# Interface mutations in a minibinder against a DUF6916 domain-containing protein

The target was a DUF6916 domain-containing protein from Marinimicrobium.

Target sequence: MNELKYDTFKKLEGQQVEVCDANGQQVPMKVKTVDKYDMQSSQWLGWSMLLETDQPLSVADGSYQLKHPTIGEPLLHLSAKGEAYYEIVVTEACDAE

Starting binder sequence: SKALNAAINIKKDKDGYYFELGINAYIDGNYYEFRKKDLPLDLSPEERKKLVIEILEILAKYLEQ

All structures and binding changes described here were predicted by computation, not measured.

## The binder's first strand and helix

Trial 1 combined the binder mutations N9L and R35Y. Asn9, in the first strand, had touched target Asp61 and hydrogen-bonded to Ser79 and the Leu78 backbone; Arg35, in the third, had grazed target Ser63 and His77. The variant was predicted to bind more strongly and became the running best. Leu9 lay against target Asp61 and Gly62, and Tyr35 against target His77. Added packing may have outweighed the lost hydrogen bonds, although neither mutation was tested alone.

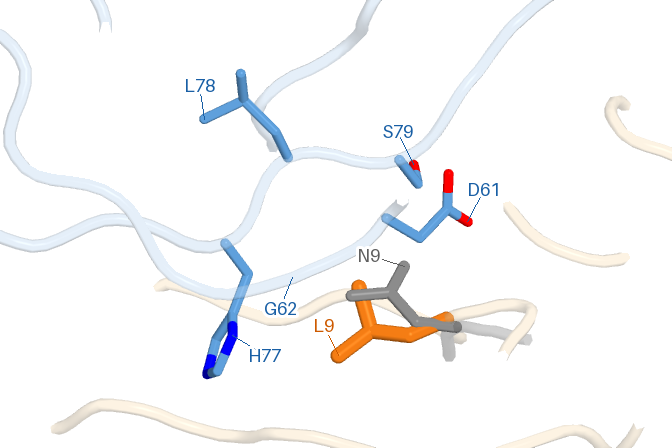
N9L (old side chain gray, new orange) with target Asp61, Gly62, His77, Leu78 and Ser79 (blue). These views use one predicted model apiece and draw its polar contacts as dashes; only those that persist from model to model count as bonds in the text.

Trial 2 introduced L4S and V52S. Binder Leu4 had paired its backbone with target Thr91, and helix residue Val52 had rested on target Val89. In the model, the pair left the binder holding far less tightly, and it was discarded. The backbone bond survived, but Ser52 lost the contact, suggesting that small polar side chains suited this partly hydrophobic surface poorly.

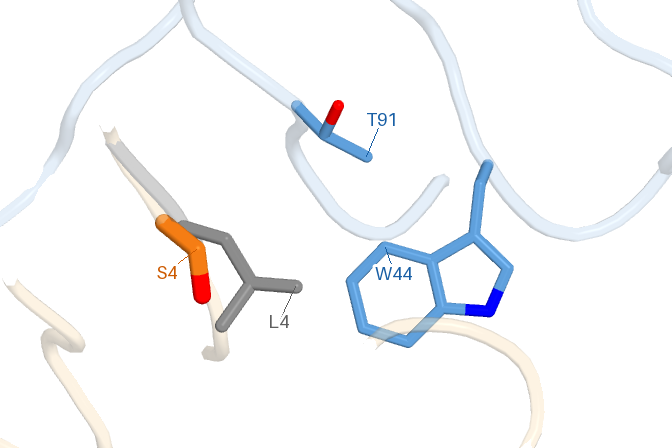
L4S with target Trp44 and Thr91.

Trial 3 comprised I10V, Y31L, E57L and L63Y. Ile10 had bonded through its backbone to target Asp61, Tyr31 had grazed target Leu75, Glu57 had contacted target Met39 and Gln40, and Leu63 had touched target Trp44. Predicted binding held steady, and none was kept. Leu31 sat closer to Leu75, whereas Leu57 lost a hydrogen bond and Tyr63 scarcely reached Trp44, so the effects may have cancelled.

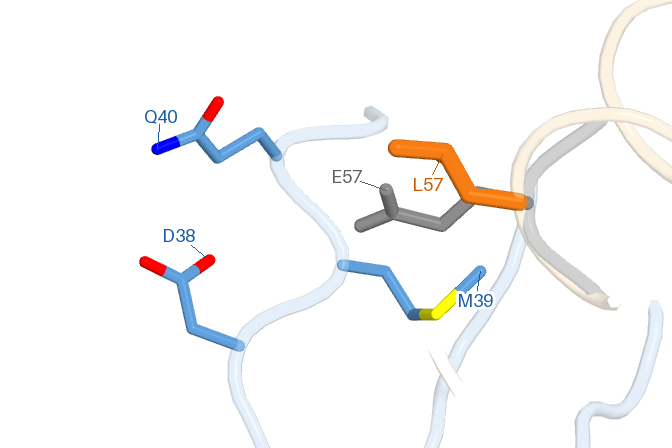
E57L with target Asp38, Met39 and Gln40.

Trial 4 paired L9N with I53K. Leu9 had covered target Asp61 and Gly62, and helix residue Ile53 had met target Tyr37. Against the running best, computed binding was weaker, and both were dropped. Asn9 touched only Asp61, without recovering its original hydrogen bonds, while Lys53 stayed on Tyr37. Reduced packing or the new charge could have been responsible.

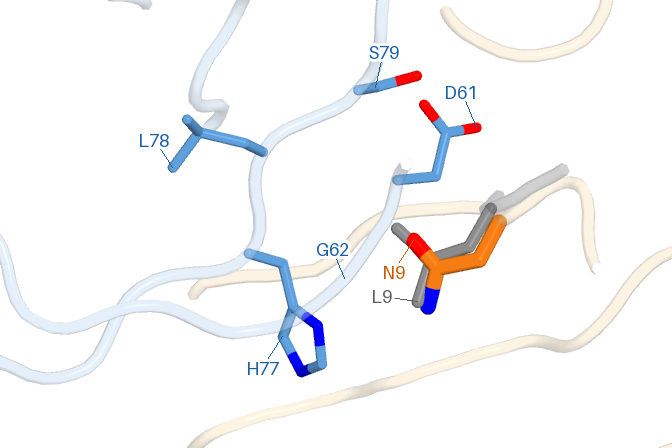
L9N with target Asp61, Gly62, His77, Leu78 and Ser79.

## Target Trp44 and the surface beneath the helix

Trial 5 made K2A and A60L. Both original residues had lain against target Trp44, and Lys2 had also paired backbones with target Ala93. The change seemed to hurt predicted binding greatly and was rejected. Ala2 preserved its contacts, while Leu60 additionally reached target Met39 and Thr91, and binder Leu56 lost Thr91. The larger side chain may have crowded the helix out of position.

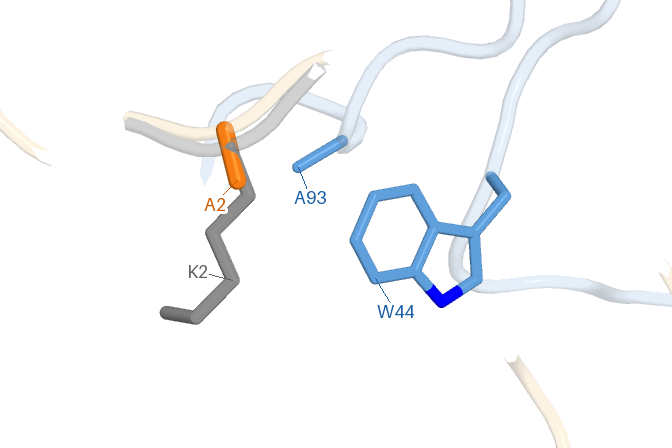
K2A with target Trp44 and Ala93.

Trial 6 replaced the same two neighbors of target Trp44, through K2W and A60L. This variant was expected to bind far less strongly and was set aside. Its placement was too uncertain to assign contacts. Leu60, shared with trial 5, was the likeliest cause, though it was never isolated.

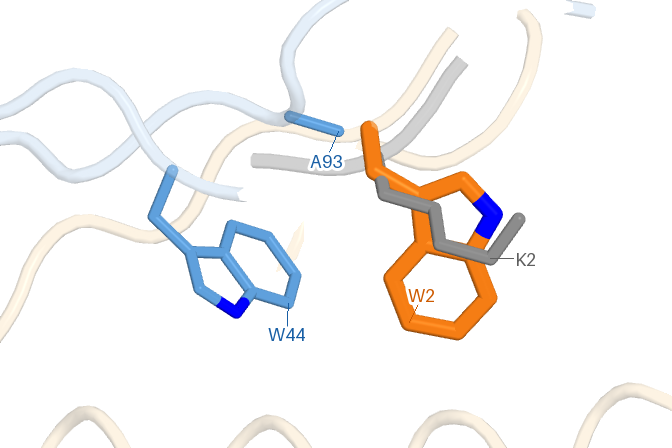
K2W with target Trp44 and Ala93.

Trial 7 tested K49R and E64Y in the helix. Lys49 had bonded to target Ser48 and formed a salt bridge with Glu87, near the like-charged Lys81; Glu64 had bonded to target Ser41 and Trp44 and touched Gln43. By prediction, the mutations left binding just as tight, and neither was retained. Arg49 reproduced the lysine contacts, consistent with its conserved charge. Tyr64 kept only Gln43, suggesting that the glutamate's hydrogen bonds were dispensable.

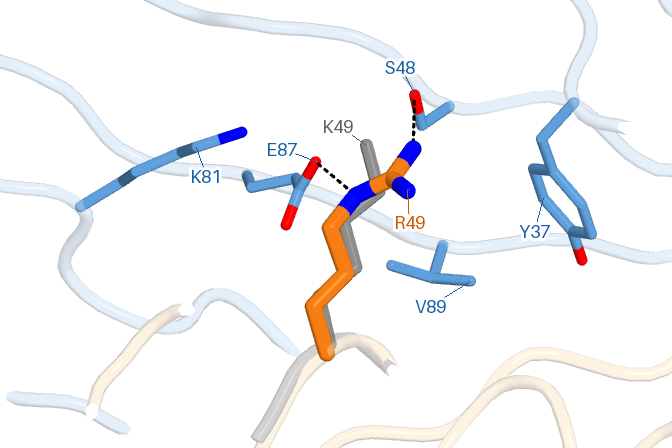
K49R with target Tyr37, Ser48, Lys81, Glu87 and Val89.

Trial 8 made E57K alone, where glutamate had rested on target Met39 and bonded to the Gln40 backbone. Binding rose, according to the model, and the mutation joined the running best. Lys57 kept Met39 and hydrogen-bonded to target Gln40 and the Asp38 backbone. Lysine plausibly suited this loop because its aliphatic stem preserved packing while its amine, unlike glutamate or leucine, donated hydrogen bonds and brought positive charge near an aspartate.

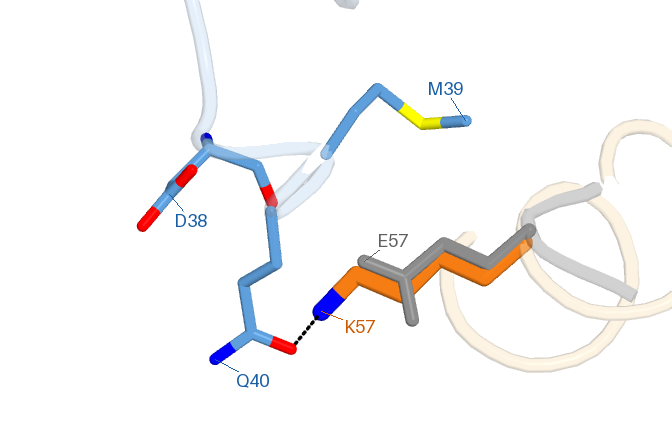
E57K with target Asp38, Met39 and Gln40.

## Target Asp61 and the binder's sheet and loops

Trial 9 combined K11Q and E33Q. Lys11 had brushed target Asp61, and Glu33 had lacked a stable partner. Relative to the running best, predicted binding was equivalent, so neither was adopted. Gln11 bonded to the Asp61 backbone, and Gln33 skimmed target Ser63, Leu75 and His77. Such polar contacts may gain little over those made with water.

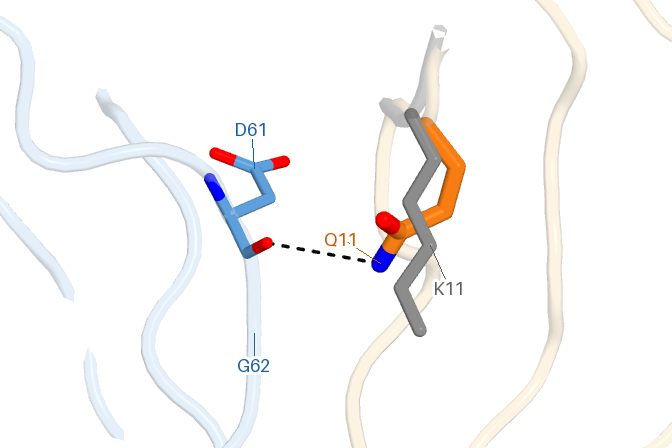
K11Q with target Asp61 and Gly62.

Trial 10 introduced L9I and R48A. Leu9 had covered target Asp61 and Gly62; helix residue Arg48 had formed a salt bridge with Asp61 and bonded to the target Ala80 backbone. The change appeared very damaging in the model and was discarded. Ile9 lost Gly62, and Ala48 lost both interactions. Removing the charge pair was a plausible cause, although the branching of isoleucine may have contributed.

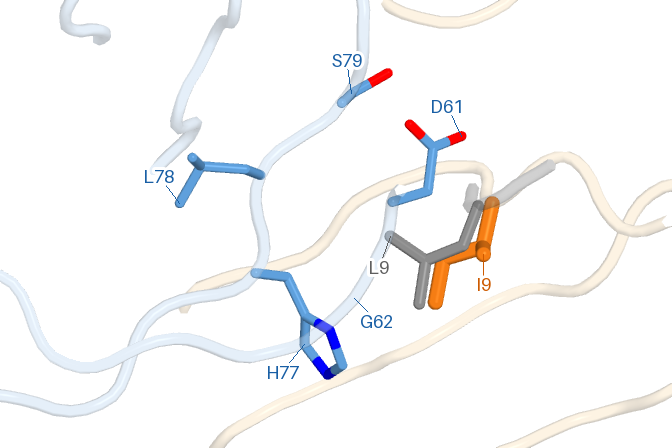
L9I with target Asp61, Gly62, His77, Leu78 and Ser79.

Trial 11 made P40G at a binder loop position with no lasting target contact. The variant was predicted to bind less strongly and was not kept. Gly40 made no stable contact either, so contacts did not explain the result. Glycine may have loosened a loop that proline held in shape.

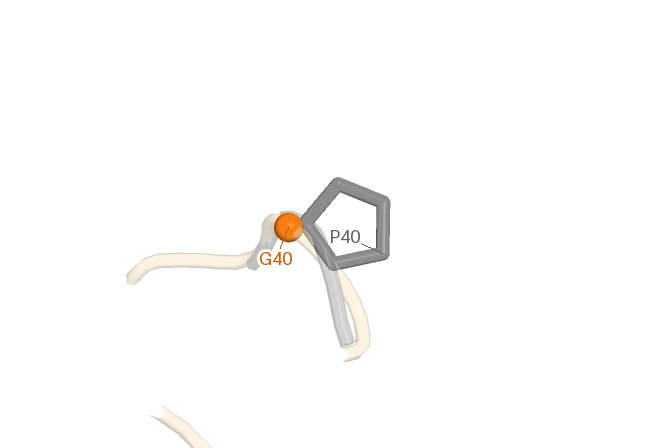
P40G, with no target residue near enough to be drawn.

Trial 12 tested Y31F, removing the hydroxyl from a third-strand ring that had grazed target Leu75. The mutation left modelled binding just as tight and was not carried forward. Phe31 settled against Leu75, but binder Arg48 lost its salt bridge and binder Pro45 left target Lys81, perhaps offsetting the hydrophobic contact.

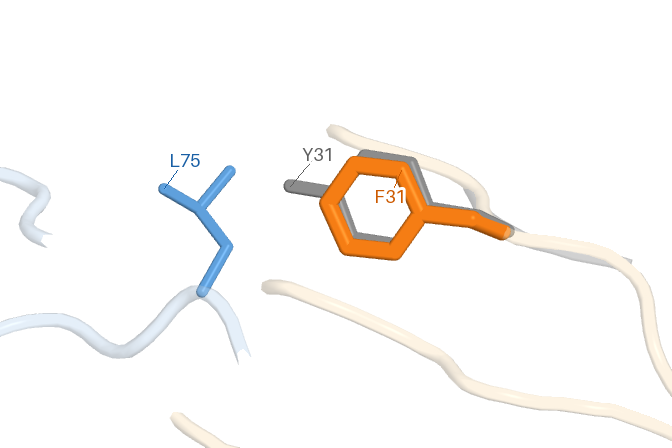
Y31F with target Leu75.

Trial 13 paired Y31F, beside target Leu75, with I10K, where the backbone had bonded to target Asp61. Computed binding rose, and both entered the running best. Phe31 again met Leu75, and Lys10 kept the backbone bond. Comparison with trial 12 implicated Lys10, alone or together with Phe31. It made no new contact, but longer-range attraction to Asp61 was possible.

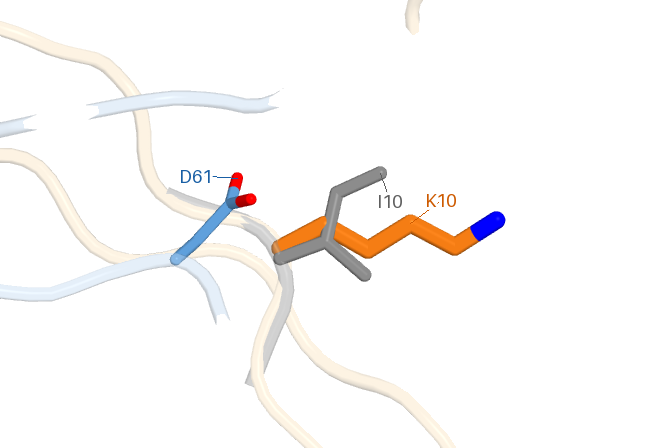
I10K with target Asp61.

## The helix ends and neighboring strands

Trial 14 comprised S1I, I23W, V52A and L63I. Ser1 had lacked a stable contact, Ile23 had grazed target His77, and Val52 and Leu63 had rested on target Val89 and Trp44, respectively. Versus the running best, predicted binding was weaker, and all were dropped. Ile1 brushed target Met1, the Trp23 backbone bonded to His77, and Ile63 retained Trp44. Ala52 lost Val89, as Ser52 had, hinting that valine's bulk mattered.

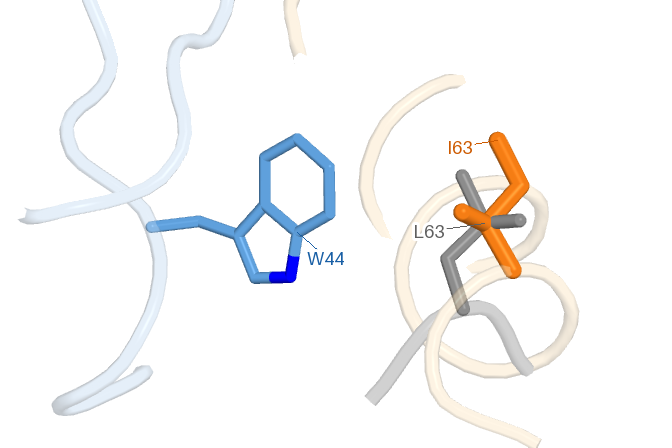
L63I with target Trp44.

Trial 15 combined K11Q and E46D. Lys11 had only brushed target Asp61, and helix residue Glu46 had held no steady partner. The change seemed to do nothing to predicted binding and was left out. Gln11 bonded to the Asp61 backbone, and Asp46 formed a salt bridge with target Lys81. The cost of shedding water may have offset both.

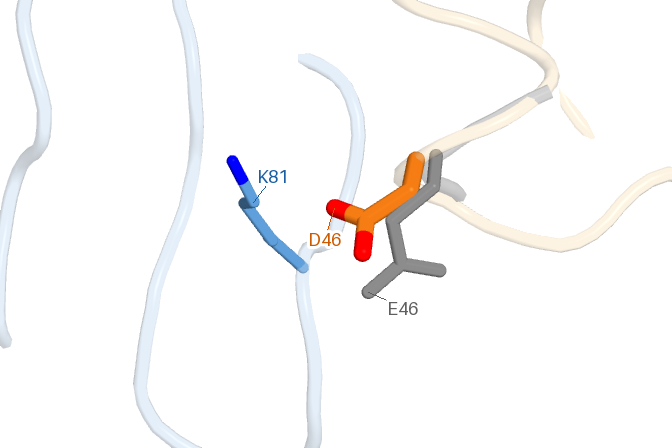
E46D with target Lys81.

Trial 16 made E33Q, D38L, E46D and Y62I. Glu33 had grazed target Leu75, while binder Asp38, Glu46 and Tyr62 had made no lasting contacts. The variant was predicted to bind more strongly and became the running best. Gln33 hydrogen-bonded to target Ser63 and Asp46 paired with target Lys81; binder Leu38 and Ile62 found no stable partner. Since E33Q and E46D had each been neutral alongside K11Q, the gain may have reflected their combination or effects within the binder.

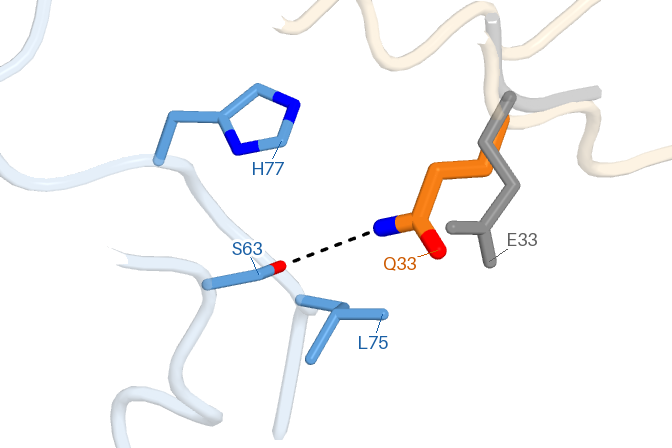
E33Q with target Ser63, Leu75 and His77.

## The whole interface

The best design overall came from trial 16 and was predicted to bind far more strongly than the starting binder. It carried N9L, I10K, Y31F, E33Q, R35Y, D38L, E46D, E57K and Y62I.

Final binder sequence: SKALNAAILKKKDKDGYYFELGINAYIDGNFYQFYKKLLPLDLSPDERKKLVIEILKILAKILEQ

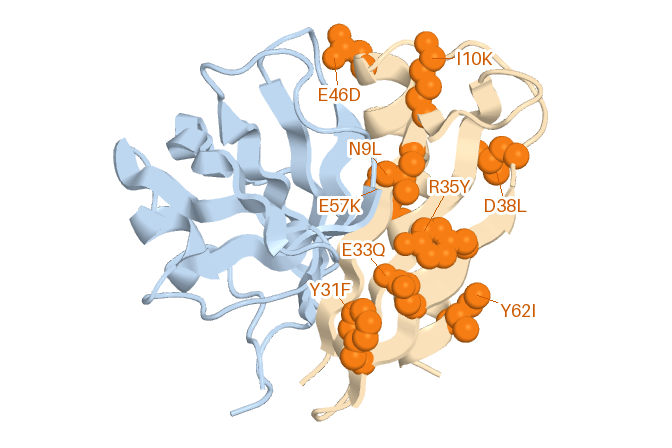
The final complex, with the target pale blue, the binder pale orange and mutated side chains as orange spheres.

The predictions favored a binder whose positions 2, 4 and 6 paired backbones with target Ala93, Thr91 and Val89. Alongside, nonpolar helix residues Val52, Ile53, Leu56, Ala60 and Leu63 covered target Val89, Tyr37, Thr91 and Trp44. On the sheet, the preferred designs placed Leu9 over target Asp61 and Gly62, with aromatic rings at 31 and 35 against target Leu75 and His77.

Positive side chains were favored at binder positions 10 and 48 near target Asp61, at 49 opposite target Glu87, and most clearly at 57 beside target Gln40. Binder Gln33 and Asp46 were supported only as part of a group. The predictions argued against glycine at binder position 40 and, from combined mutations only, against shrinking Val52, enlarging Ala60, replacing Leu9 or removing Arg48.